Shaping a minibinder against a MarR family regulator

A glycine lies exposed on one helix of the target, a MarR family transcriptional regulator from Atopobiaceae. With its alanine neighbours it forms a low, flat patch, bordered by a leucine, two aspartates and a threonine-containing helix start near an arginine.

Target sequence: MRQRDSPFVSSEVTTMEQEGRSLEDMHMLLYRAYHAQTNYLRPRMAQLGLGPGQPKLLAYLAVHGISTQHEMAAFFEVDDAAISRMLDLLRQAGLVRTTRGQDRRTKTVELTATGHGALAAWDSVCDNVQDVMLAGLSAEERATLAALLERVHENLATASAPAAPSHPAAPSHLATAPHGNPQGGAR

Starting binder, 65 residues: MSEKAEKLLEELKEIAEELHKNGLSVRTIMAIIFILVQQKVPPEDKEDVWKELMKLFKKFKEEEQ

Here is the predicted structure of the unmutated complex.
């Protein structure tokens, strides 16, 4: 007894396949929209002296304050070496400062004043891209789009989670890097 | 901070104040000024210059309330 072959379910699948180029293009529409946003943001991110993935680290520190590298590695679900390399780039750029803690394995990290400035400037860029990409959409259309994107995200996250949330630390609503990284796609 | 950085800081404050008087949001002003700091201020002075500018932006935010 297969419910997947019911006339109602089969009819919906057939309709979607008859419009298949449109529905088959749904993932390409999402990809192209994300890619367009990334291409818009990339030069503006570079103008601020920020590289891919860096805005999300700055945003984390703005929300959580002084943090350890271990806490950040756990939050972003990457190994300590990856976080250390990313934070070194931010430190070299003057956006964070690190201090080795009493435990020699523990480094604390905090935003510098320049780092706070970089994040604020990035937030302004993100506000701008929202205005550009949503131009001509009514408030109702914007609310609907947001709700639909949230549902798409939930469907994919649920389908990918064998025993726990599949996406590490679903990106906070704070700014993230857009380039090549889904966490950077928003803002 | 260097004499060049002090002169730049004064110029940046004047720009920020003019933009604020003309109704730009503090967030927009901070973005514009940040780009100028990154482009014009020597690396060794950027943190000190930005610290002083943050005092001005805090004042602007208080005035918007």
């Amino acid at each position: 007894m297969r419910q997947r072959d019911s006339p109602f379910v089969s009819s919906e699948v057939t309709t979607m396949e008859q419009e298949g180029r449109s529905l088959e293009d749904m993932h390409m529409l999402l990809y192209r929209a994300y890619h367009a946003q990334t291409n818009y943001l990339r030069p503006r991110m570079a103008q601020l002296g920020l590289g891919p993935g860096q805005p999300k680290l700055l945003a984390y520190l703005a929300v959580h304050g002084i943090s350890t590298q271990h806490e950040m590695a756990a939050f972003f679900e990457v190994d300590d070496a990856a976080i250390s390399r990313m934070l070194d780039l931010l430190r070299q750029a003057g956006l964070v400062r690190t201090t080795r803690g009493q435990d020699r394995r523990t480094k604390t990290v905090e935003l510098t004043a320049t780092g706070h400035g970089a994040l604020a400037a990035w937030d302004s860029v993100c506000d701008n891209v929202q205005d550009v990409m949503l131009a001509g959409l009514s408030a109702e259309e914007r609310a609907t789009l947001a709700a639909l994107l949230e549902r798409v995200h939930e469907n994919l996250a649920t389908a990918s989670a064998p025993a726990a949330p599949s996406h590490p630390a679903a990106p906070s609503h704070l700014a993230t890097a857009p380039h090549g990284n889904p966490q950077g796609g928003a803002r | 901070m260097s004499e060049k950085a002090e002169k730049l800081l004064e110029e940046l404050k004047e720009i920020a104040e003019e933009l604020h008087k003309n109704g730009l949001s503090v967030r927009t002003i901070m973005a514009i000024i940040f780009i100028l700091v990154q482009q014009k201020v020597p690396p060794e002075d950027k943190e000190d210059v930005w610290k002083e500018l943050m005092k001005l932006f805090k004042k602007f935010k208080e005035e918007e309330q």

The structures here are computed, and each outcome is inferred from how a prediction model rates the interface, with nothing measured. The glycine is target G117, and binder helices 2 and 3 face the patch around it. Every substitution is in the binder, and each mutant is built from and compared with the current lead, the best design so far.

Mutant 1. On helix 2, binder F34 covers target L48, G117, A118 and A121, while I35 touches target Q47 and L48. What do F34I and I35T do?

Result: Predicted affinity falls sharply, and the starting design stays. The model cannot place this binder reliably. Losing the ring and making its neighbour polar probably removes too much nonpolar contact.

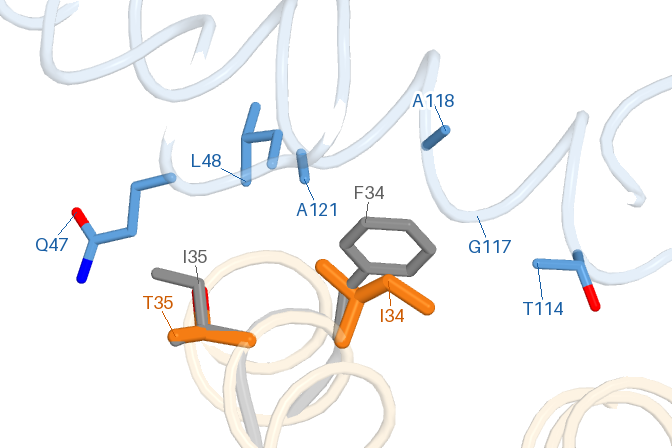
F34I and I35T laid onto the earlier pose near target Q47, L48, G117 and A121, with old side chains gray, new ones orange and target residues blue. Dashes in these pictures mark polar contacts in a single prediction; some don't hold up in repeat predictions, and the text doesn't count them.

Mutant 2. Binder R27 lies along target D123 and S124 and forms a salt bridge with D127, though the like-charged target R187 is close. Binder M30 touches target A120. How do R27W and M30W fare?

Result: The mutant ranks far lower and is dropped. No dependable binding mode emerges. Tryptophan cannot replace the charge pair, and two large rings may crowd the helix.

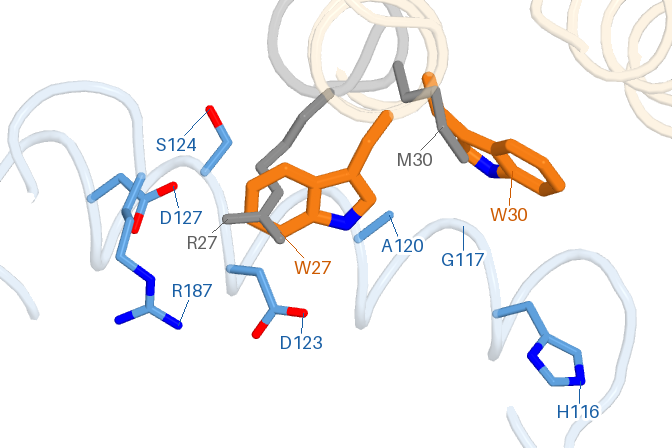
R27W and M30W beside target A120, D123, S124 and D127.

Mutant 3. Binder I29 on helix 2 and E64 on helix 3 make no lasting contact with the target. Do I29V and E64D matter?

Result: Computed binding is about the same, and the current lead stays. The new residues also make no lasting contact, and each keeps its chemical character, which likely explains the indifference.

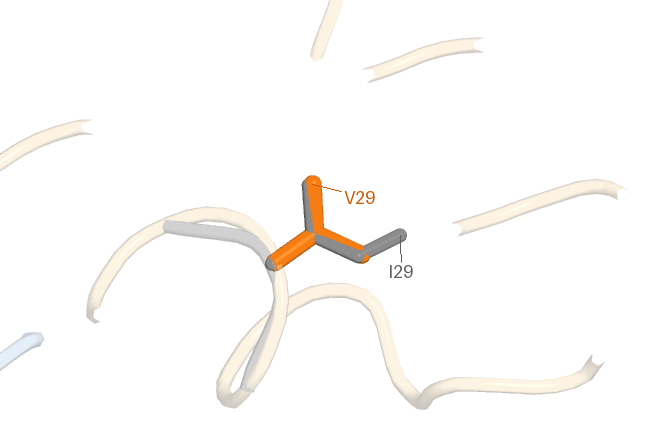
I29V, with the old binder laid onto the new pose and no target residue close enough to draw.

Mutant 4. Binder F34 covers the glycine patch and shares target L48 with I35. What follows from F34V and I35N?

Result: By the model, this design is much less likely to bind, and it is discarded. Its placement is uncertain. As in mutant 1, a smaller residue comes with a polar neighbour, so the two effects cannot be separated.

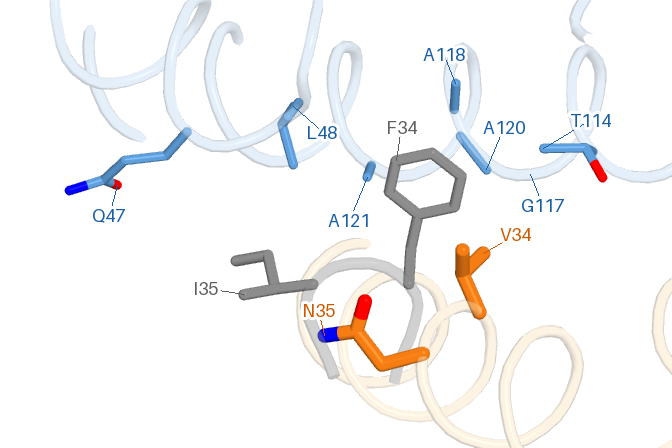
F34V and I35N near target Q47, L48, G117 and A121.

Mutant 5. Binder F34 rests against target L48 and the glycine patch, and K46 on helix 3 grazes target T114. What happens with F34Y and K46R?

Result: Predicted affinity rises sharply, making this the current lead. Y34 keeps the ring contacts and adds a hydrogen bond to the backbone of target L48, while R46 still only grazes T114. Elsewhere, binder R27 gains contact with target A120, and binder E47 loses its salt bridge to target R97. The tyrosine hydroxyl is the likelier source of the gain, although it is not tested alone.

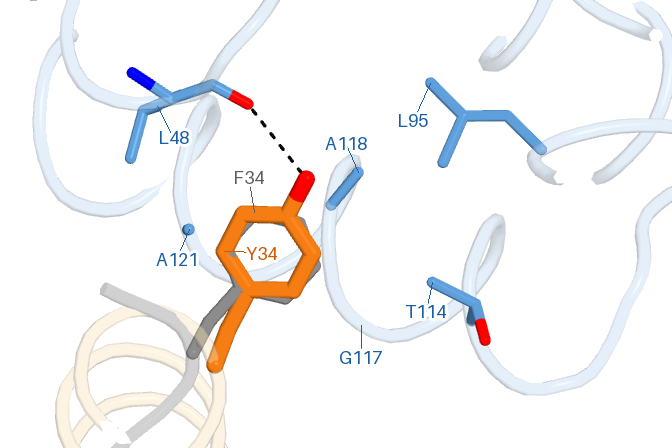
F34Y beside target L48, G117, A118 and A121.

Mutant 6. Binder R27 touches target A120 and D123 and pairs with D127. On helix 3, E47 touches target T112 and A113 and hydrogen bonds to the A113 and T114 backbone and the T114 side chain. What do R27Q and E47D do?

Result: Computed binding goes down steeply, and neither is kept. Q27 touches target D123 and S124 but has no salt bridge. D47 retains backbone hydrogen bonds and pairs with target R97, yet loses the close fit against T112 and A113. Both the lost charge and the shorter reach could contribute.

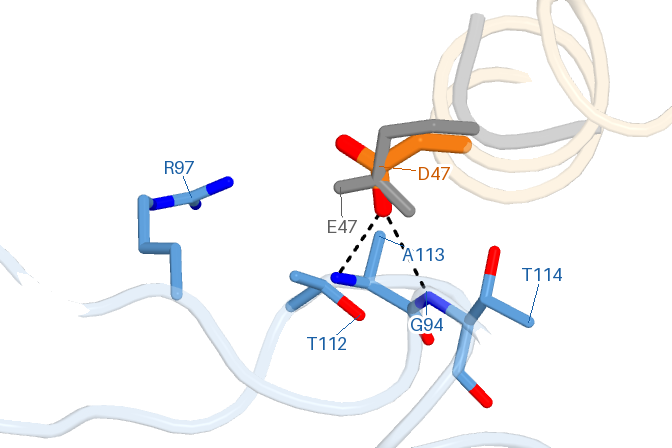
E47D near target R97, T112, A113 and T114.

Mutant 7. Binder Y34 covers the glycine patch, E47 bonds to the target's helix start, and W50 lies against target A113, T114 and G117. How do Y34R, E47K and W50Y fare together?

Result: This design ranks far lower and is set aside. The model finds no convincing arrangement. Lysine plausibly suits neither the backbone NH groups of a helix start nor nearby target R97, but the other substitutions may also cost.

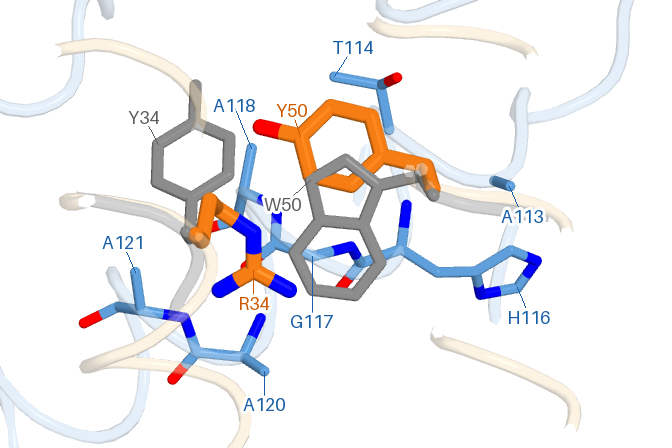
Y34R and W50Y laid onto the earlier pose near target A113, T114, G117 and A121.

Mutant 8. Binder Y34 hydrogen bonds to target L48, and E47 to target A113 and T114. What comes of Y34F with E47Y?

Result: Predicted affinity falls a long way, so the current lead stands. The complex is too uncertain to read contacts from. Since F34 supports a defined interface in the starting design, suspicion falls on exchanging the carboxylate at 47 for a bulky ring, on top of losing the hydroxyl at 34.

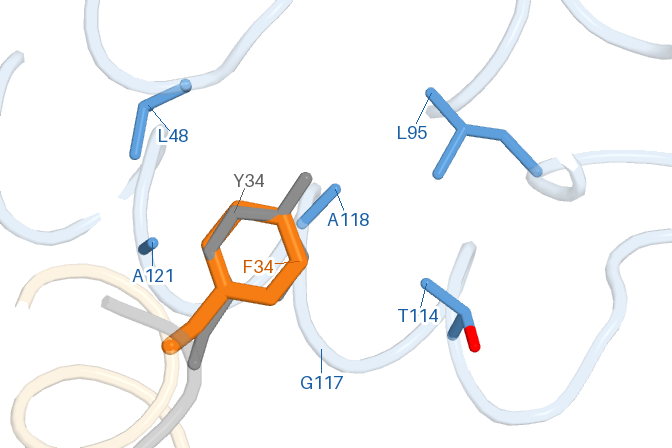
Y34F beside target L48, G117, A118 and A121.

Mutant 9. On helix 3, binder P43 has no regular target partner, while W50 touches target A113, T114 and G117. What do P43Q and W50Q do?

Result: The mutant ranks higher and becomes the current lead. Q43 brushes target Q92, and Q50 keeps A113 and T114 but loses G117. Binder M30 now reaches target H116, and E47 regains its salt bridge to target R97. Replacing proline may let helix 3 settle more favorably, though neither substitution is isolated.

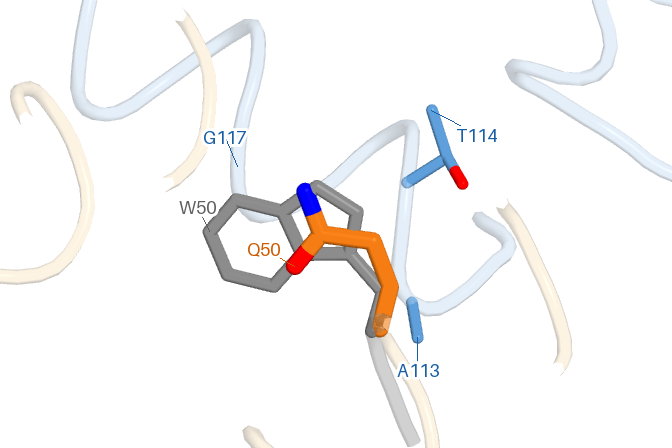
W50Q next to target A113, T114 and G117.

Mutant 10. Binder L8 on helix 1 and T28 on helix 2 have no sustained target contact, and Q50 touches target A113 and T114. What follows from L8A, T28E and Q50W?

Result: Computed binding goes up, and all three pass into the current lead. W50 again reaches target G117, and binder Q43 now hydrogen bonds to the backbone of target Q92. A8 and E28 remain off the interface. The restored ring may help, which would point to P43Q as the useful part of mutant 9, but indirect effects of A8 and E28 are possible.

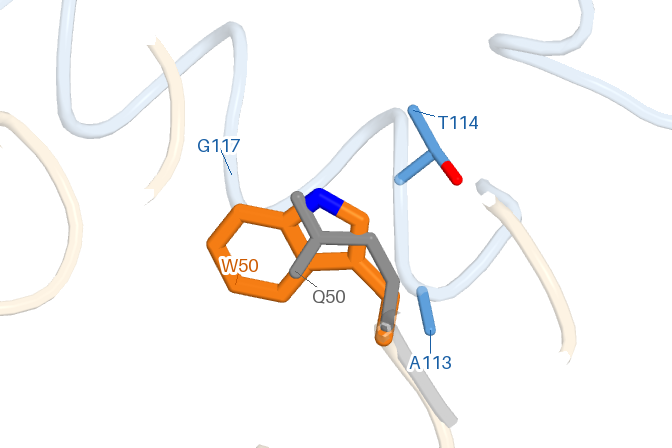
Q50W next to target A113, T114 and G117.

Mutant 11. Binder A31 sits against target A121, and Q43 bonds to the backbone of target Q92. How do A31I and Q43V fare?

Result: The model makes binding far less likely, and both are rejected. It gives no trustworthy placement. Isoleucine may wedge apart two closely set helices, and a valine side chain cannot hydrogen bond.

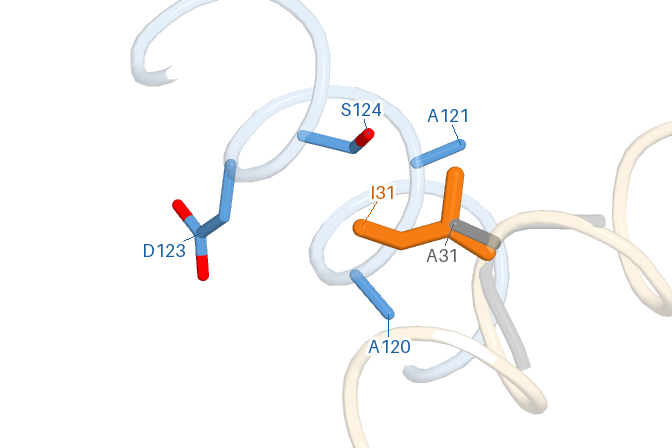
A31I laid onto the earlier pose near target A120, A121 and S124.

Mutant 12. Binder I35 touches target L48, and E47 links target R97 with the helix start. What happens with I35W and E47Q?

Result: There is a large fall in predicted affinity, and the current lead is unchanged. No clear binding mode remains. Glutamine gives up the charge, while tryptophan may be too large beside L48, and either could be responsible.

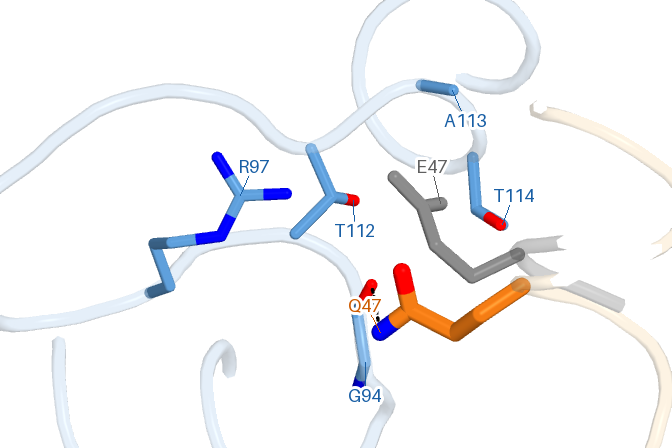
E47Q near target R97, T112, A113 and T114.

Mutant 13. Binder R46 grazes target T114, E47 engages target R97 and T112 through T114, and W50 spans target A113, T114 and G117. What do R46A, E47D and W50F do?

Result: The design ranks lower and is not carried forward. The new residues keep nearly all the old contacts, though D47 fits less closely against A113, and binder Y34 gains target T114. The contacts do not clearly explain the decline; smaller side chains may simply bury less surface.

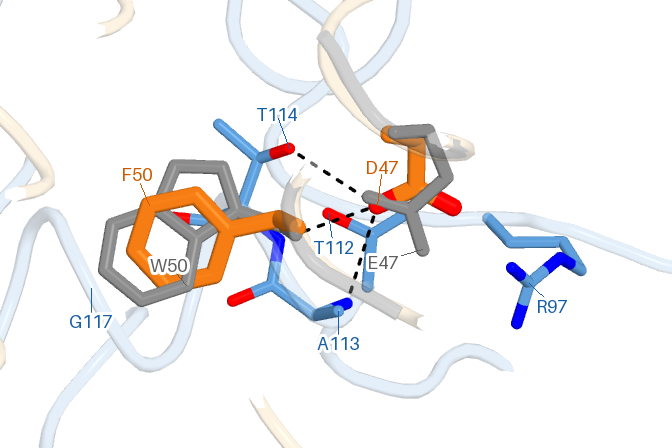
E47D and W50F near target R97, A113, T114 and G117.

Mutant 14. Binder A31 meets target A121, and K51 only skims target A113. What comes of A31T and K51A?

Result: Computed binding drops far below that of the current lead, which stays. Both new residues keep the same partners, but binder R27 loses target A120. So small a change in contacts explains little. Taken with mutant 11, it suggests that a branched side chain fits poorly at 31, though a cost from K51A is not excluded.

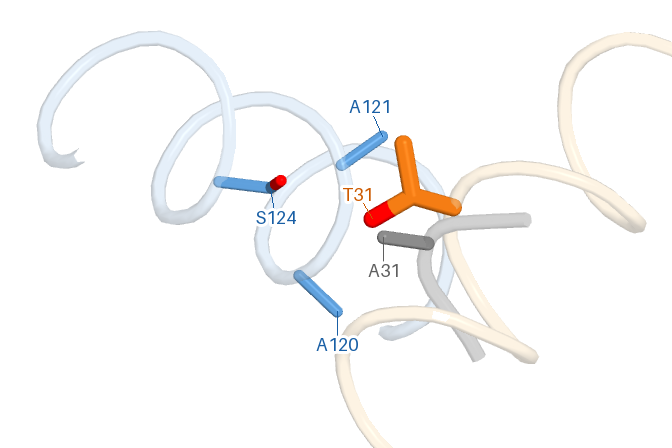
A31T beside target A120, A121 and S124.

Mutant 15. Binder N22 on helix 1 is off the interface, Y34 covers target L48 and the glycine patch, and E47 engages target R97 and the helix start. How do N22K, Y34A and E47D fare?

Result: The mutant ranks much lower and is dropped. K22 stays off the interface, A34 hardly reaches target L48 and A121, and D47 keeps backbone hydrogen bonds but loses R97 and T112. Binder R27 and A31 lose target A120 and A121 respectively, while binder Q43 and M54 gain target A93 and H116. Removing the ring probably unseats helix 2, with D47 perhaps adding to the loss.

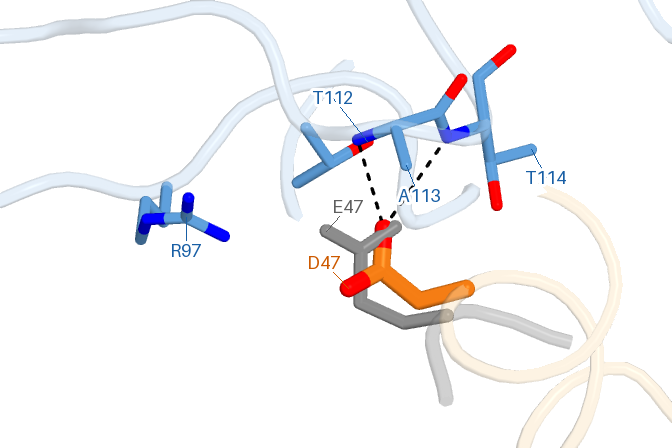
E47D near target R97, T112, A113 and T114.

The best design overall is mutant 10, which differs from the start by L8A, T28E, F34Y, P43Q and K46R. It ranks far higher than the starting design, and its interface is confidently predicted.

Final sequence: MSEKAEKALEELKEIAEELHKNGLSVREIMAIIYILVQQKVPQEDREDVWKELMKLFKKFKEEEQ

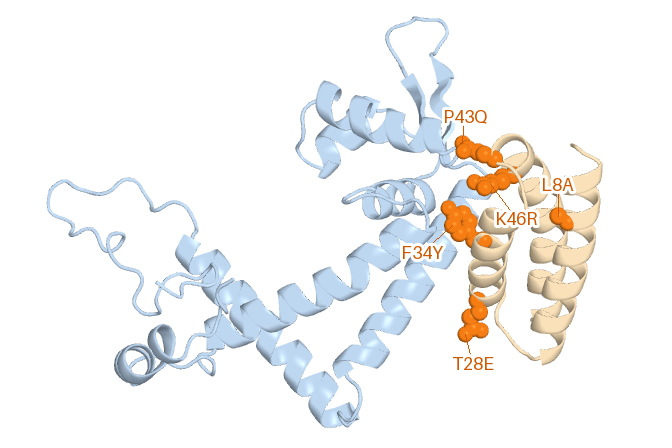
The whole final complex, with the target pale blue, the binder pale orange and side chains that differ from the start as orange spheres.

On binder helix 2, the predictions favor an aromatic ring at 34 over target G117, preferably tyrosine, which also bonds to the L48 backbone. Around it they favor a small alanine at 31, moderate nonpolar side chains at 30 and 35, and arginine at 27 to pair with target D127. On helix 3, they favor glutamate at 47, which reaches both target R97 and the helix start at A113 and T114. Glutamine at 43 and tryptophan at 50 complete the interface, although 50 also tolerates glutamine.

Because the substitutions come in groups, these preferences are inferences. The predictions argue against losing the ring at 34, enlarging 31, making 35 polar or very bulky, removing the positive charge at 27, and shortening, neutralizing or reversing the acid at 47.